User: How does this starting nanobody sit on its target, a DUF1801 domain-containing protein from Caulobacter?

Target: MVQSRAANVDDFMQEVAPERRPALDQLRTLCLRAFGPESECMAFGMPAYGPPKLPWIAFNSQKQHIAFYVGQTAMEAFSARLADIDHGKGCVRWRRPDKMDFDLIADMLEHVRLRTKQDPA

Starting design: QVQLVESGGGLVQSGDSLRLSCTASGRLSNLAFIGWYRQAPGKRRELVADISRRGNTEYADSVKGRFTISRDNTKDTVYLQMNSLKPEDTAVYYCNAVSIREAGFYWGKGTQVTVSS

Co-folded model of the target and the binder:
């Protein structure tokens, strides 16, 4: 996992390779709209949304792929739609930015947003 | 590129109702979130009401129970029904959206709502 030393997400975005930057800008825009600008921080060396010690969402540009972290509960809720997509226990991965499924991403963000409104237990 | 056009603002009295419309130049299904912000003089722009493309809604606490956001995908239009209006609701109301197809926040030019006591 590649960790950035950037102090904020604006600086992180300047570190992103030009070919990935438009897709990560789009992902950032969706996250900001879903959770608000006050939720945005750097956590674990990457852009994150929510409490800094336990963010609801994070994303990163790693050596081989773009990673989108939504947590295990969301991964289980979307398991059928993730069946043919490279994913781990708590994240979805895309090697190519043009393959990122922004329909899925938007639906996962909405799912996480609803859960944060119902108060994290 | 998405264009948003608001309509329905005006001058009303306290207790009145008003309905705002926001029509998108493209399909609403290409928008992840679309909703209404407002800005009163000297205040920060604040979220009023929001609707996702799956139809889930969010409201500011100050308008819950009085305002209702809805969407009509056949007209690519989002509505804000504002009931029991108060002078505190006086603001410019802006339609805002984000797309699932490209980065960026899209803003309408705003429509003035003025509620007299």
């Amino acid at each position: 996992m590649v960790q950035s030393r950037a102090a904020n997400v604006d600086d992180f975005m300047q570190e992103v390779a030009p070919e990935r930057r438009p897709a990560l800008d789009q992902l950032r825009t969706l996250c900001l709209r879903a959770f608000g600008p006050e939720s945005e921080c750097m956590a674990f060396g990457m852009p994150a949304y929510g409490p800094p010690k336990l963010p609801w969402i994070a994303f990163n540009s790693q050596k081989q792929h773009i990673a989108f972290y939504v947590g295990q509960t969301a991964m289980e809720a979307f398991s059928a739609r993730l069946a043919d997509i490279d994913h781990g226990k708590g994240c979805v991965r895309w090697r190519r930015p043009d393959k990122m499924d922004f329909d899925l991403i938007a639906d996962m963000l909405e799912h996480v947003r609803l859960r944060t409104k119902q108060d994290p237990a | 590129q998405v264009q948003l056009v608001e309509s329905g603002g005006g001058l009303v009295q306290s207790g009145d109702s008003l309905r705002l419309s926001c029509t998108a130049s493209g399909r609403l299904s290409n928008l992840a979130f679309i909703g209404w912000y407002r800005q009163a003089p000297g205040k920060r722009r604040e979220l009023v009401a929001d609707i996702s493309r799956r139809g889930n809604t969010e409201y500011a606490d100050s308008v819950k129970g009085r305002f209702t956001i809805s969407r009509d995908n056949t007209k690519d239009t989002v509505y804000l029904q504002m009931n029991s209006l108060k002078p505190e609701d006086t603001a410019v109301y802006y339609c805002n959206a984000v797309s699932i197809r490209e980065a960026g926040f899209y803003w309408g030019k705003g429509t003035q709502v003025t509620v007299s006591s």

Model: The structures are models, so every effect on binding is a prediction, not a measurement. Numbering runs sequentially along each chain, without an antibody scheme.

The nanobody lies against a helical surface. Its CDR1 and CDR2 meet target Arg33, Arg113 and the acidic Asp103, Asp107 and Glu110, while CDR3 reaches across target Gln26, Thr29 and Phe102. Swaps are always in the binder, and the contacts named are on the target.

User: Can you tell me whether Phe33 to Gln, Arg53 to Met and Gly104 to Gln together improve affinity? Phe33 rests against target Arg33, Ala34 and Arg113, Arg53 pairs with Asp103, and Gly104 grazes Thr29.

Model: No, predicted affinity drops sharply, and no reliable pose emerges. Losing an aromatic ring and a salt bridge could both matter, but their effects can't be separated.

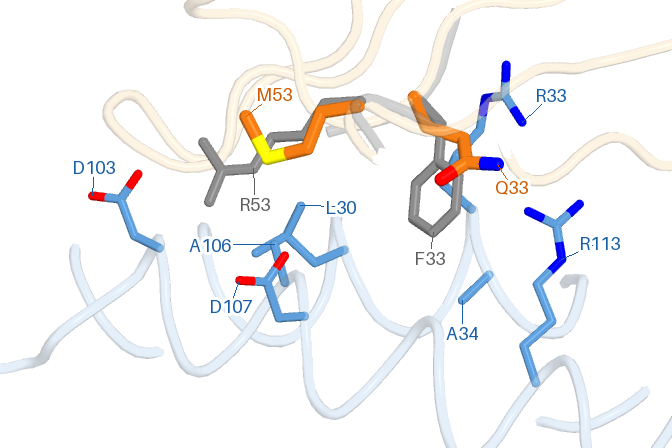
Phe33 to Gln and Arg53 to Met overlaid on the earlier pose near target Arg33 and Asp103, with old side chains gray, new ones orange and target residues blue. Each close-up shows one of several predicted models, with close polar atoms joined by dashes; the text follows the consensus of the predictions, so the two can differ.

User: Would Ile34 to Asn outcompete the incumbent, still the starting design? Ile34 only brushes target Arg33.

Model: No, it would plausibly lose badly, with no convincing placement. So faint a contact doesn't explain that. This position usually faces the nanobody's core, which a polar residue may unsettle.

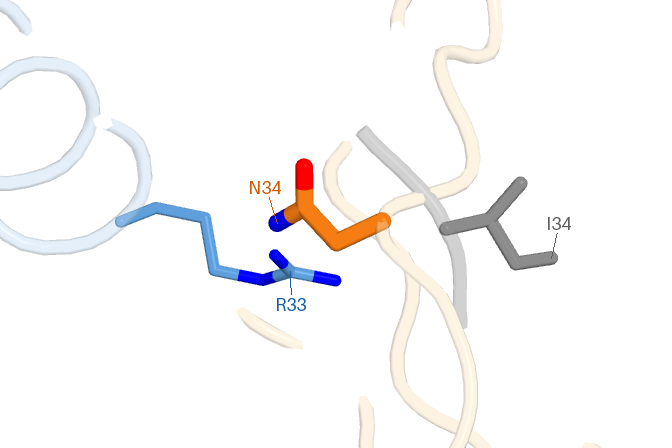
Ile34 to Asn overlaid on the earlier pose, beside target Arg33.

User: Does Arg54 to Tyr improve complementarity? This CDR2 arginine forms a salt bridge with Asp107 and leans on Glu110, but lies near the like-charged Arg81.

Model: No, predicted binding worsens greatly, and the pose becomes uncertain. Pairing with the acidic patch probably outweighs any repulsion from target Arg81.

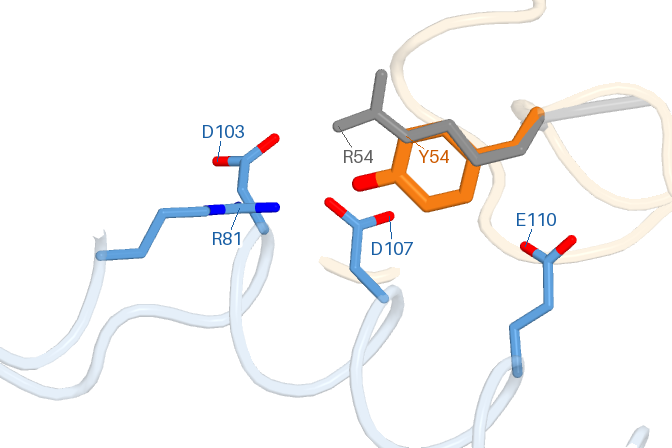
Arg54 to Tyr overlaid on the earlier pose, near target Asp107 and Glu110.

User: Should I expect Phe33 to Thr, Ser52 to Asn and Glu102 to Tyr to leave binding intact, or change it? Phe33 covers target Arg33, Ser52 hydrogen-bonds to Glu110, and Glu102 skims Gln26.

Model: Expect a large change for the worse, without a dependable pose. Losing the ring at binder position 33 is again a suspect, though either companion could contribute.

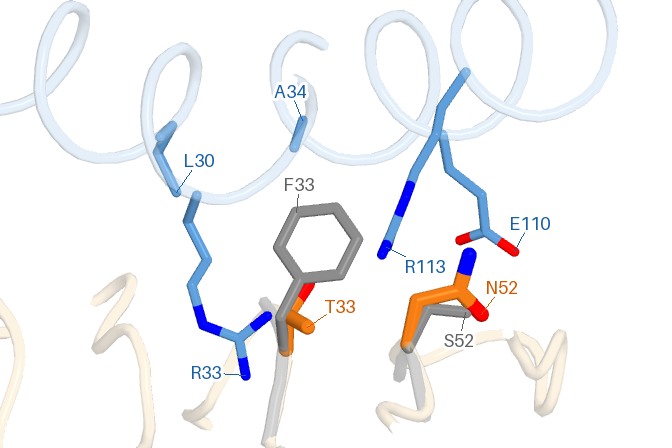
Phe33 to Thr and Ser52 to Asn overlaid on the earlier pose, near target Arg33 and Glu110.

User: Estimate whether Glu102 to Ser alone improves, impairs or maintains binding. That CDR3 glutamate hardly reaches Gln26.

Model: It likely improves binding, and becomes the incumbent. Serine touches Gln26 just as lightly, so contacts don't explain the gain. Shedding a negative charge near an acidic surface might help.

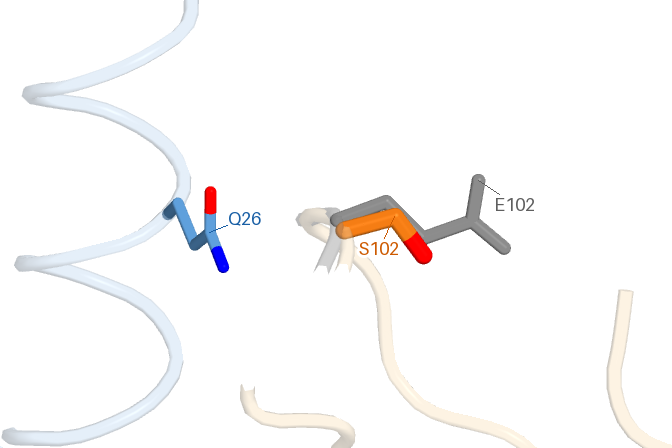
Glu102 to Ser, beside target Gln26.

User: Do Arg53 to His, Ala103 to Pro and Phe105 to Trp raise affinity? Arg53 now bridges target Asp103 and Asp107 near Arg81, Ala103 lies against Asp25 and Gln26, and Phe105 against Thr29, Leu32 and Arg33.

Model: Yes, predicted affinity improves, and all three carry forward. His53 nestles against Ala106 and hydrogen-bonds to Asp107, Pro103 only grazes Gln26, and Trp105 keeps the same partners. The backbones of binder Ser99 and Ser102 gain hydrogen bonds to Gln26, and Ile100 reaches Ala106. CDR3 may be better seated, but no single swap can take the credit.

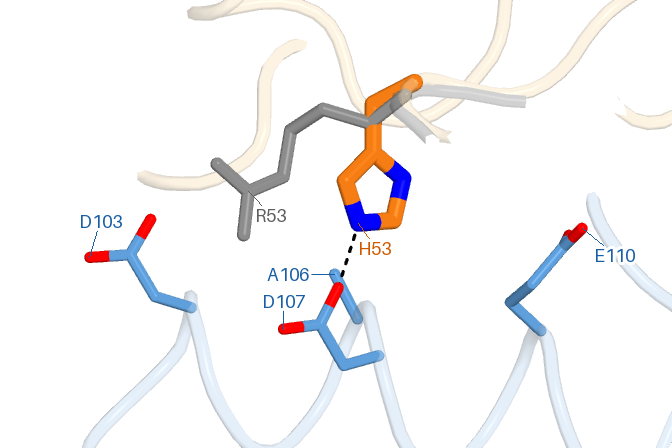
Arg53 to His, near target Ala106 and Asp107.

User: Would Ile100 to Thr outcompete this incumbent? Ile100 contacts target Phe102, Asp103 and Ala106, and its backbone bonds to Gln26.

Model: No, plausibly it would lose. Threonine adds a hydrogen bond to Asp103 but gives up Ala106, as does binder His53. This spot seems to prefer nonpolar bulk to another polar bond.

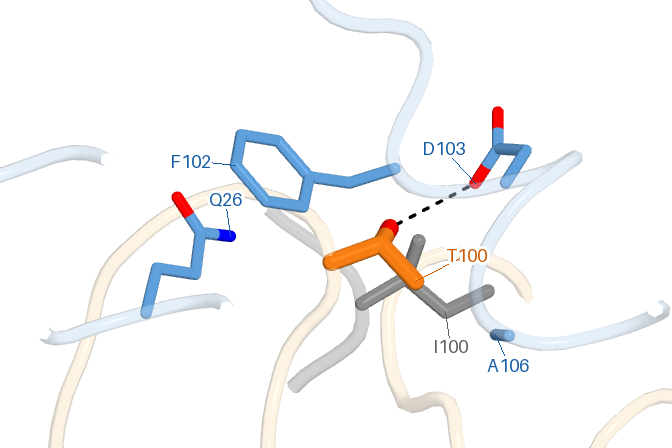
Ile100 to Thr, near target Phe102, Asp103 and Ala106.

User: Do Ile100 to Val, Arg101 to Tyr and Trp105 to Phe improve the fit? Ile100 sits on target Phe102 and Ala106, Arg101 pairs with Asp103, and Trp105 covers Thr29, Leu32 and Arg33.

Model: No, modelled binding is far worse, with no trustworthy pose. Two hydrophobic side chains shrink and a salt bridge goes, so the cause remains open.

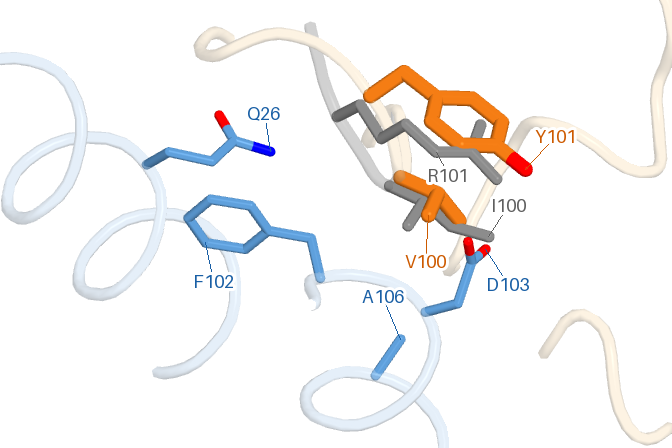
Ile100 to Val and Arg101 to Tyr overlaid on the earlier pose, near target Phe102 and Asp103.

User: Should I expect Phe33 to Glu to change binding? The ring lies against target Arg33, Ala34 and Arg113.

Model: Yes, expect it to be much worse, with no settled pose. Glutamate looks like a natural partner for two arginines, but this lone swap suggests they need a broad nonpolar face here.

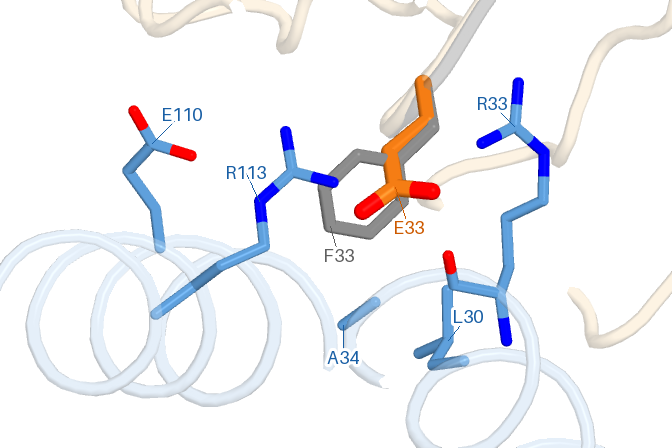
Phe33 to Glu overlaid on the earlier pose, near target Arg33 and Arg113.

User: Estimate the effect of Arg54 to Tyr now that His53 is its neighbor. Arg54 still pairs with Asp107 and touches Glu110.

Model: It likely impairs binding severely, and again the mutant can't be placed reliably. With binder Arg53 gone, it removes the loop tip's remaining arginine opposite the acidic patch.

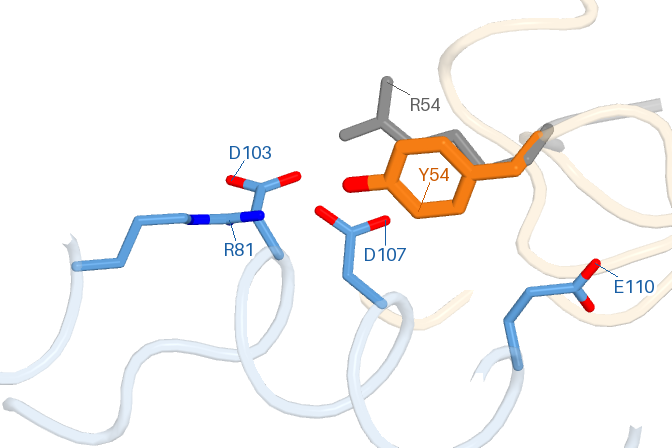
Arg54 to Tyr overlaid on the earlier pose, near target Arg81, Asp107 and Glu110.

User: Does Glu58 to Trp improve affinity? In the incumbent, Glu58 rests against Lys117.

Model: No, predicted affinity is about steady, so Glu58 stays. Tryptophan lies against Arg113, Asp119 and Pro120 instead, apparently an even trade at the edge of the site.

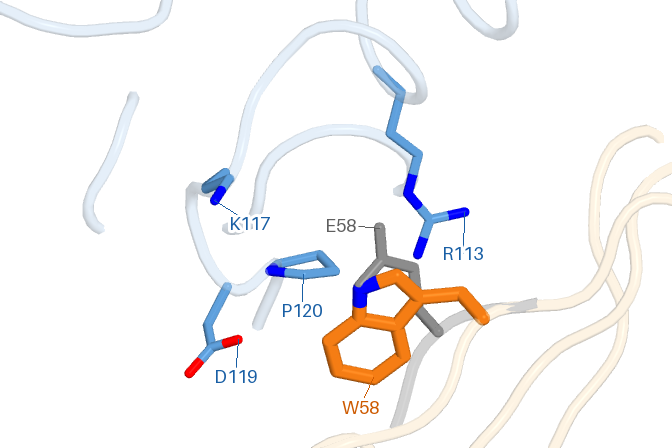
Glu58 to Trp, near target Arg113, Lys117, Asp119 and Pro120.

User: Would a mutant with Asp50 to Val, Ile100 to Val and Ser102 to Thr beat the incumbent? Asp50 bridges target Arg33 and Arg113, Ile100 touches target Phe102 and Ala106, and Ser102's backbone bonds to Gln26.

Model: No, it would plausibly lose by a wide margin, and its pose is unresolved. Leaving two arginines without their aspartate is a reasonable explanation, but that swap isn't isolated.

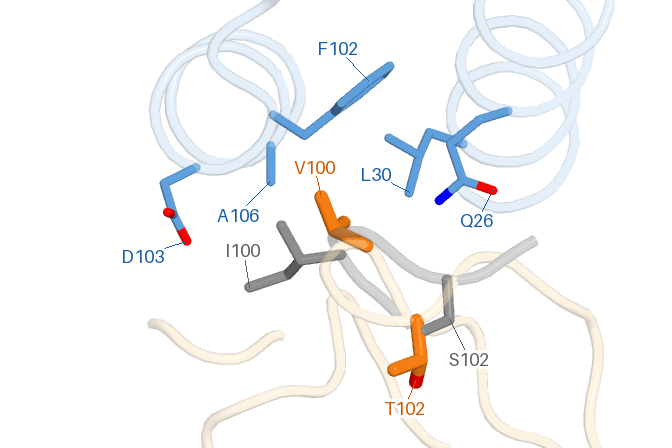
Ile100 to Val and Ser102 to Thr overlaid on the earlier pose, near target Gln26 and Phe102.

User: Does Arg101 to His improve complementarity? The arginine forms a salt bridge with target Asp103.

Model: Yes, predicted binding improves, making this the incumbent. Histidine hydrogen-bonds to Asp103, and binder Pro103 settles against Asp25 and Gln26. The shorter side chain may let CDR3 fit more closely. Binder Asp50 loses its bridge to Arg113, however, so the contacts explain the gain only partly.

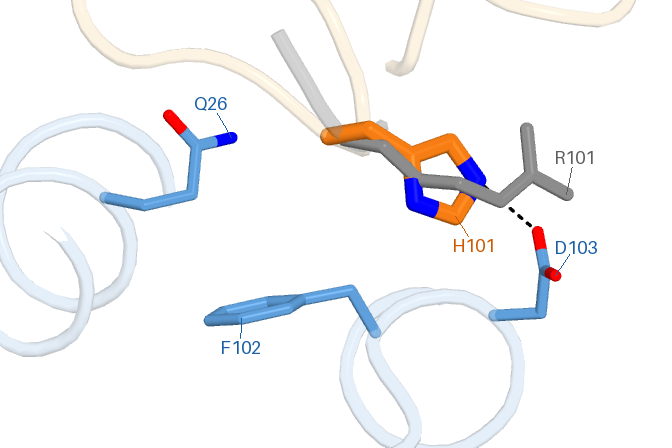
Arg101 to His, near target Asp103.

User: Should I expect Arg54 to Tyr to leave binding intact with His101 in place? Arg54 retains its Asp107 bridge and Glu110 contact.

Model: No, expect a large change for the worse. This time there is a pose, with tyrosine hydrogen-bonding to Asp107 and touching Glu110. Keeping the same partners isn't enough, which points to the positive charge as what matters.

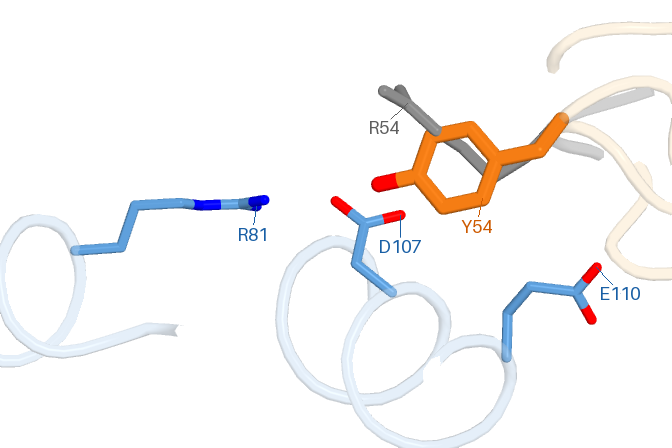
Arg54 to Tyr, near target Asp107 and Glu110.

User: Estimate the effect of Glu58 to Lys, Ile100 to Arg and Gly104 to Asn. Glu58 now pairs with Arg113, Ile100 rests on target Phe102 and Ala106, and Gly104 brushes Thr29.

Model: They likely impair binding heavily, leaving no credible pose. Lysine could repel Arg113, and arginine may suit the nonpolar patch poorly, but neither is tested alone.

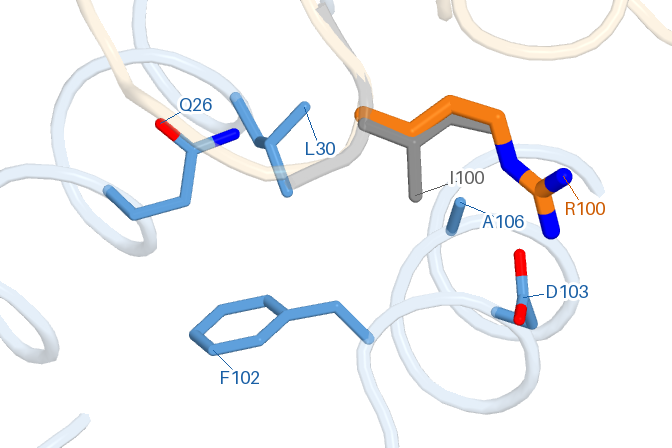
Ile100 to Arg overlaid on the earlier pose, near target Phe102 and Ala106.

User: Can you tell me whether Phe33 to Tyr improves affinity? The ring still meets target Arg33, Ala34 and Arg113.

Model: No, predicted affinity drops. Tyrosine keeps those contacts and adds hydrogen bonds to Glu110 and Arg113, while binder Val98 loses touch with Thr29. Perhaps burying the hydroxyl costs more than its bonds repay.

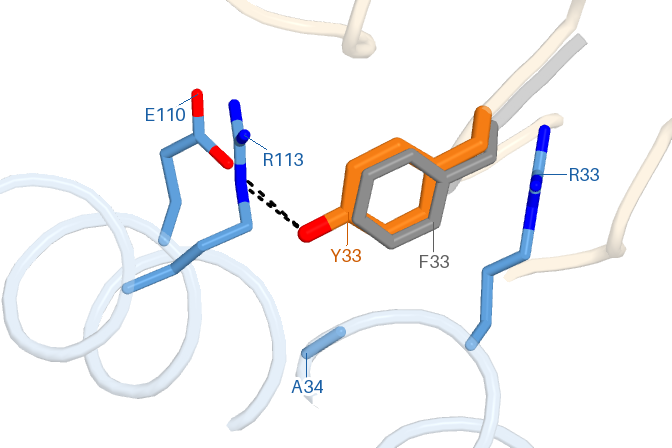
Phe33 to Tyr, near target Arg33, Glu110 and Arg113.

User: Would Ile100 to Met outcompete the incumbent? Ile100 sits against target Phe102 and Ala106, with its backbone bonded to Gln26.

Model: No, it would plausibly lose by far. Methionine keeps Gln26 and Ala106 but trades Phe102 for Asp103. Together with the threonine result, this suggests the spot needs isoleucine's shape as well as its nonpolar character.

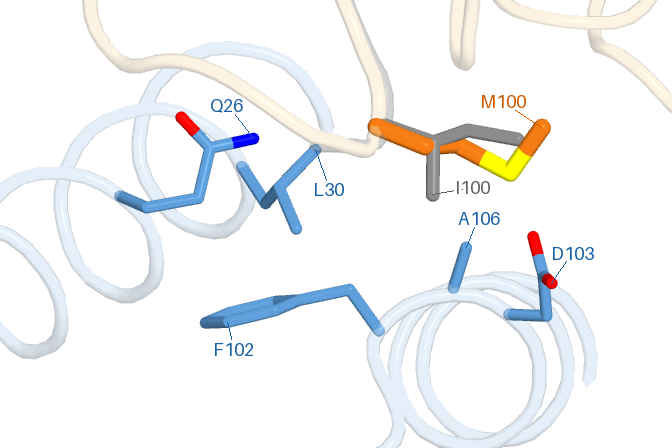
Ile100 to Met, near target Phe102, Asp103 and Ala106.

User: Which design comes out best?

Model: The one carrying Arg53 to His, Arg101 to His, Glu102 to Ser, Ala103 to Pro and Phe105 to Trp. It is predicted to bind far better than the start, with a confidently modelled interface.

Final design: QVQLVESGGGLVQSGDSLRLSCTASGRLSNLAFIGWYRQAPGKRRELVADISHRGNTEYADSVKGRFTISRDNTKDTVYLQMNSLKPEDTAVYYCNAVSIHSPGWYWGKGTQVTVSS

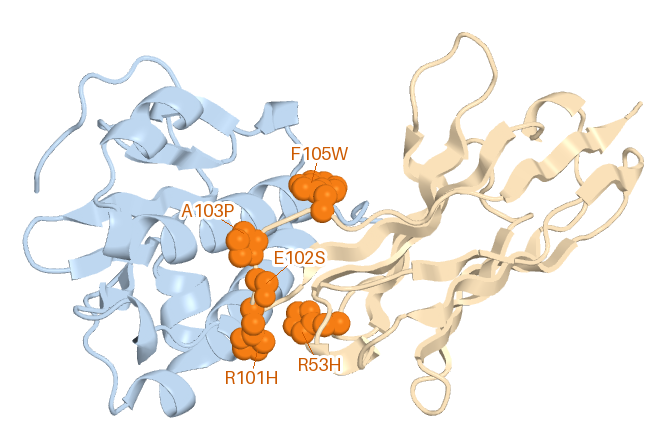
The whole final complex, with the target pale blue, the binder pale orange and the side chains that differ from the start as orange spheres.

User: What does this target want from a binder?

Model: The predictions favor three anchors: phenylalanine at binder position 33 against target Arg33 and Arg113, arginine at 54 against Asp107, and isoleucine at 100 against target Phe102 and Ala106.

Around them, they favor histidine at 101 facing target Asp103, serine at 102, and a CDR3 backbone that bonds to Gln26. Binder His53, Pro103 and Trp105 are supported only as a set. The best model also pairs binder Asp50 with target Arg33, and Ser52 and Asn56 with Glu110, though none is tested alone. Position 58 tolerates tryptophan.

They argue against a polar residue at binder position 34, tyrosine at 54, methionine at 100, and polar groups at 33 or 100, even where those add hydrogen bonds.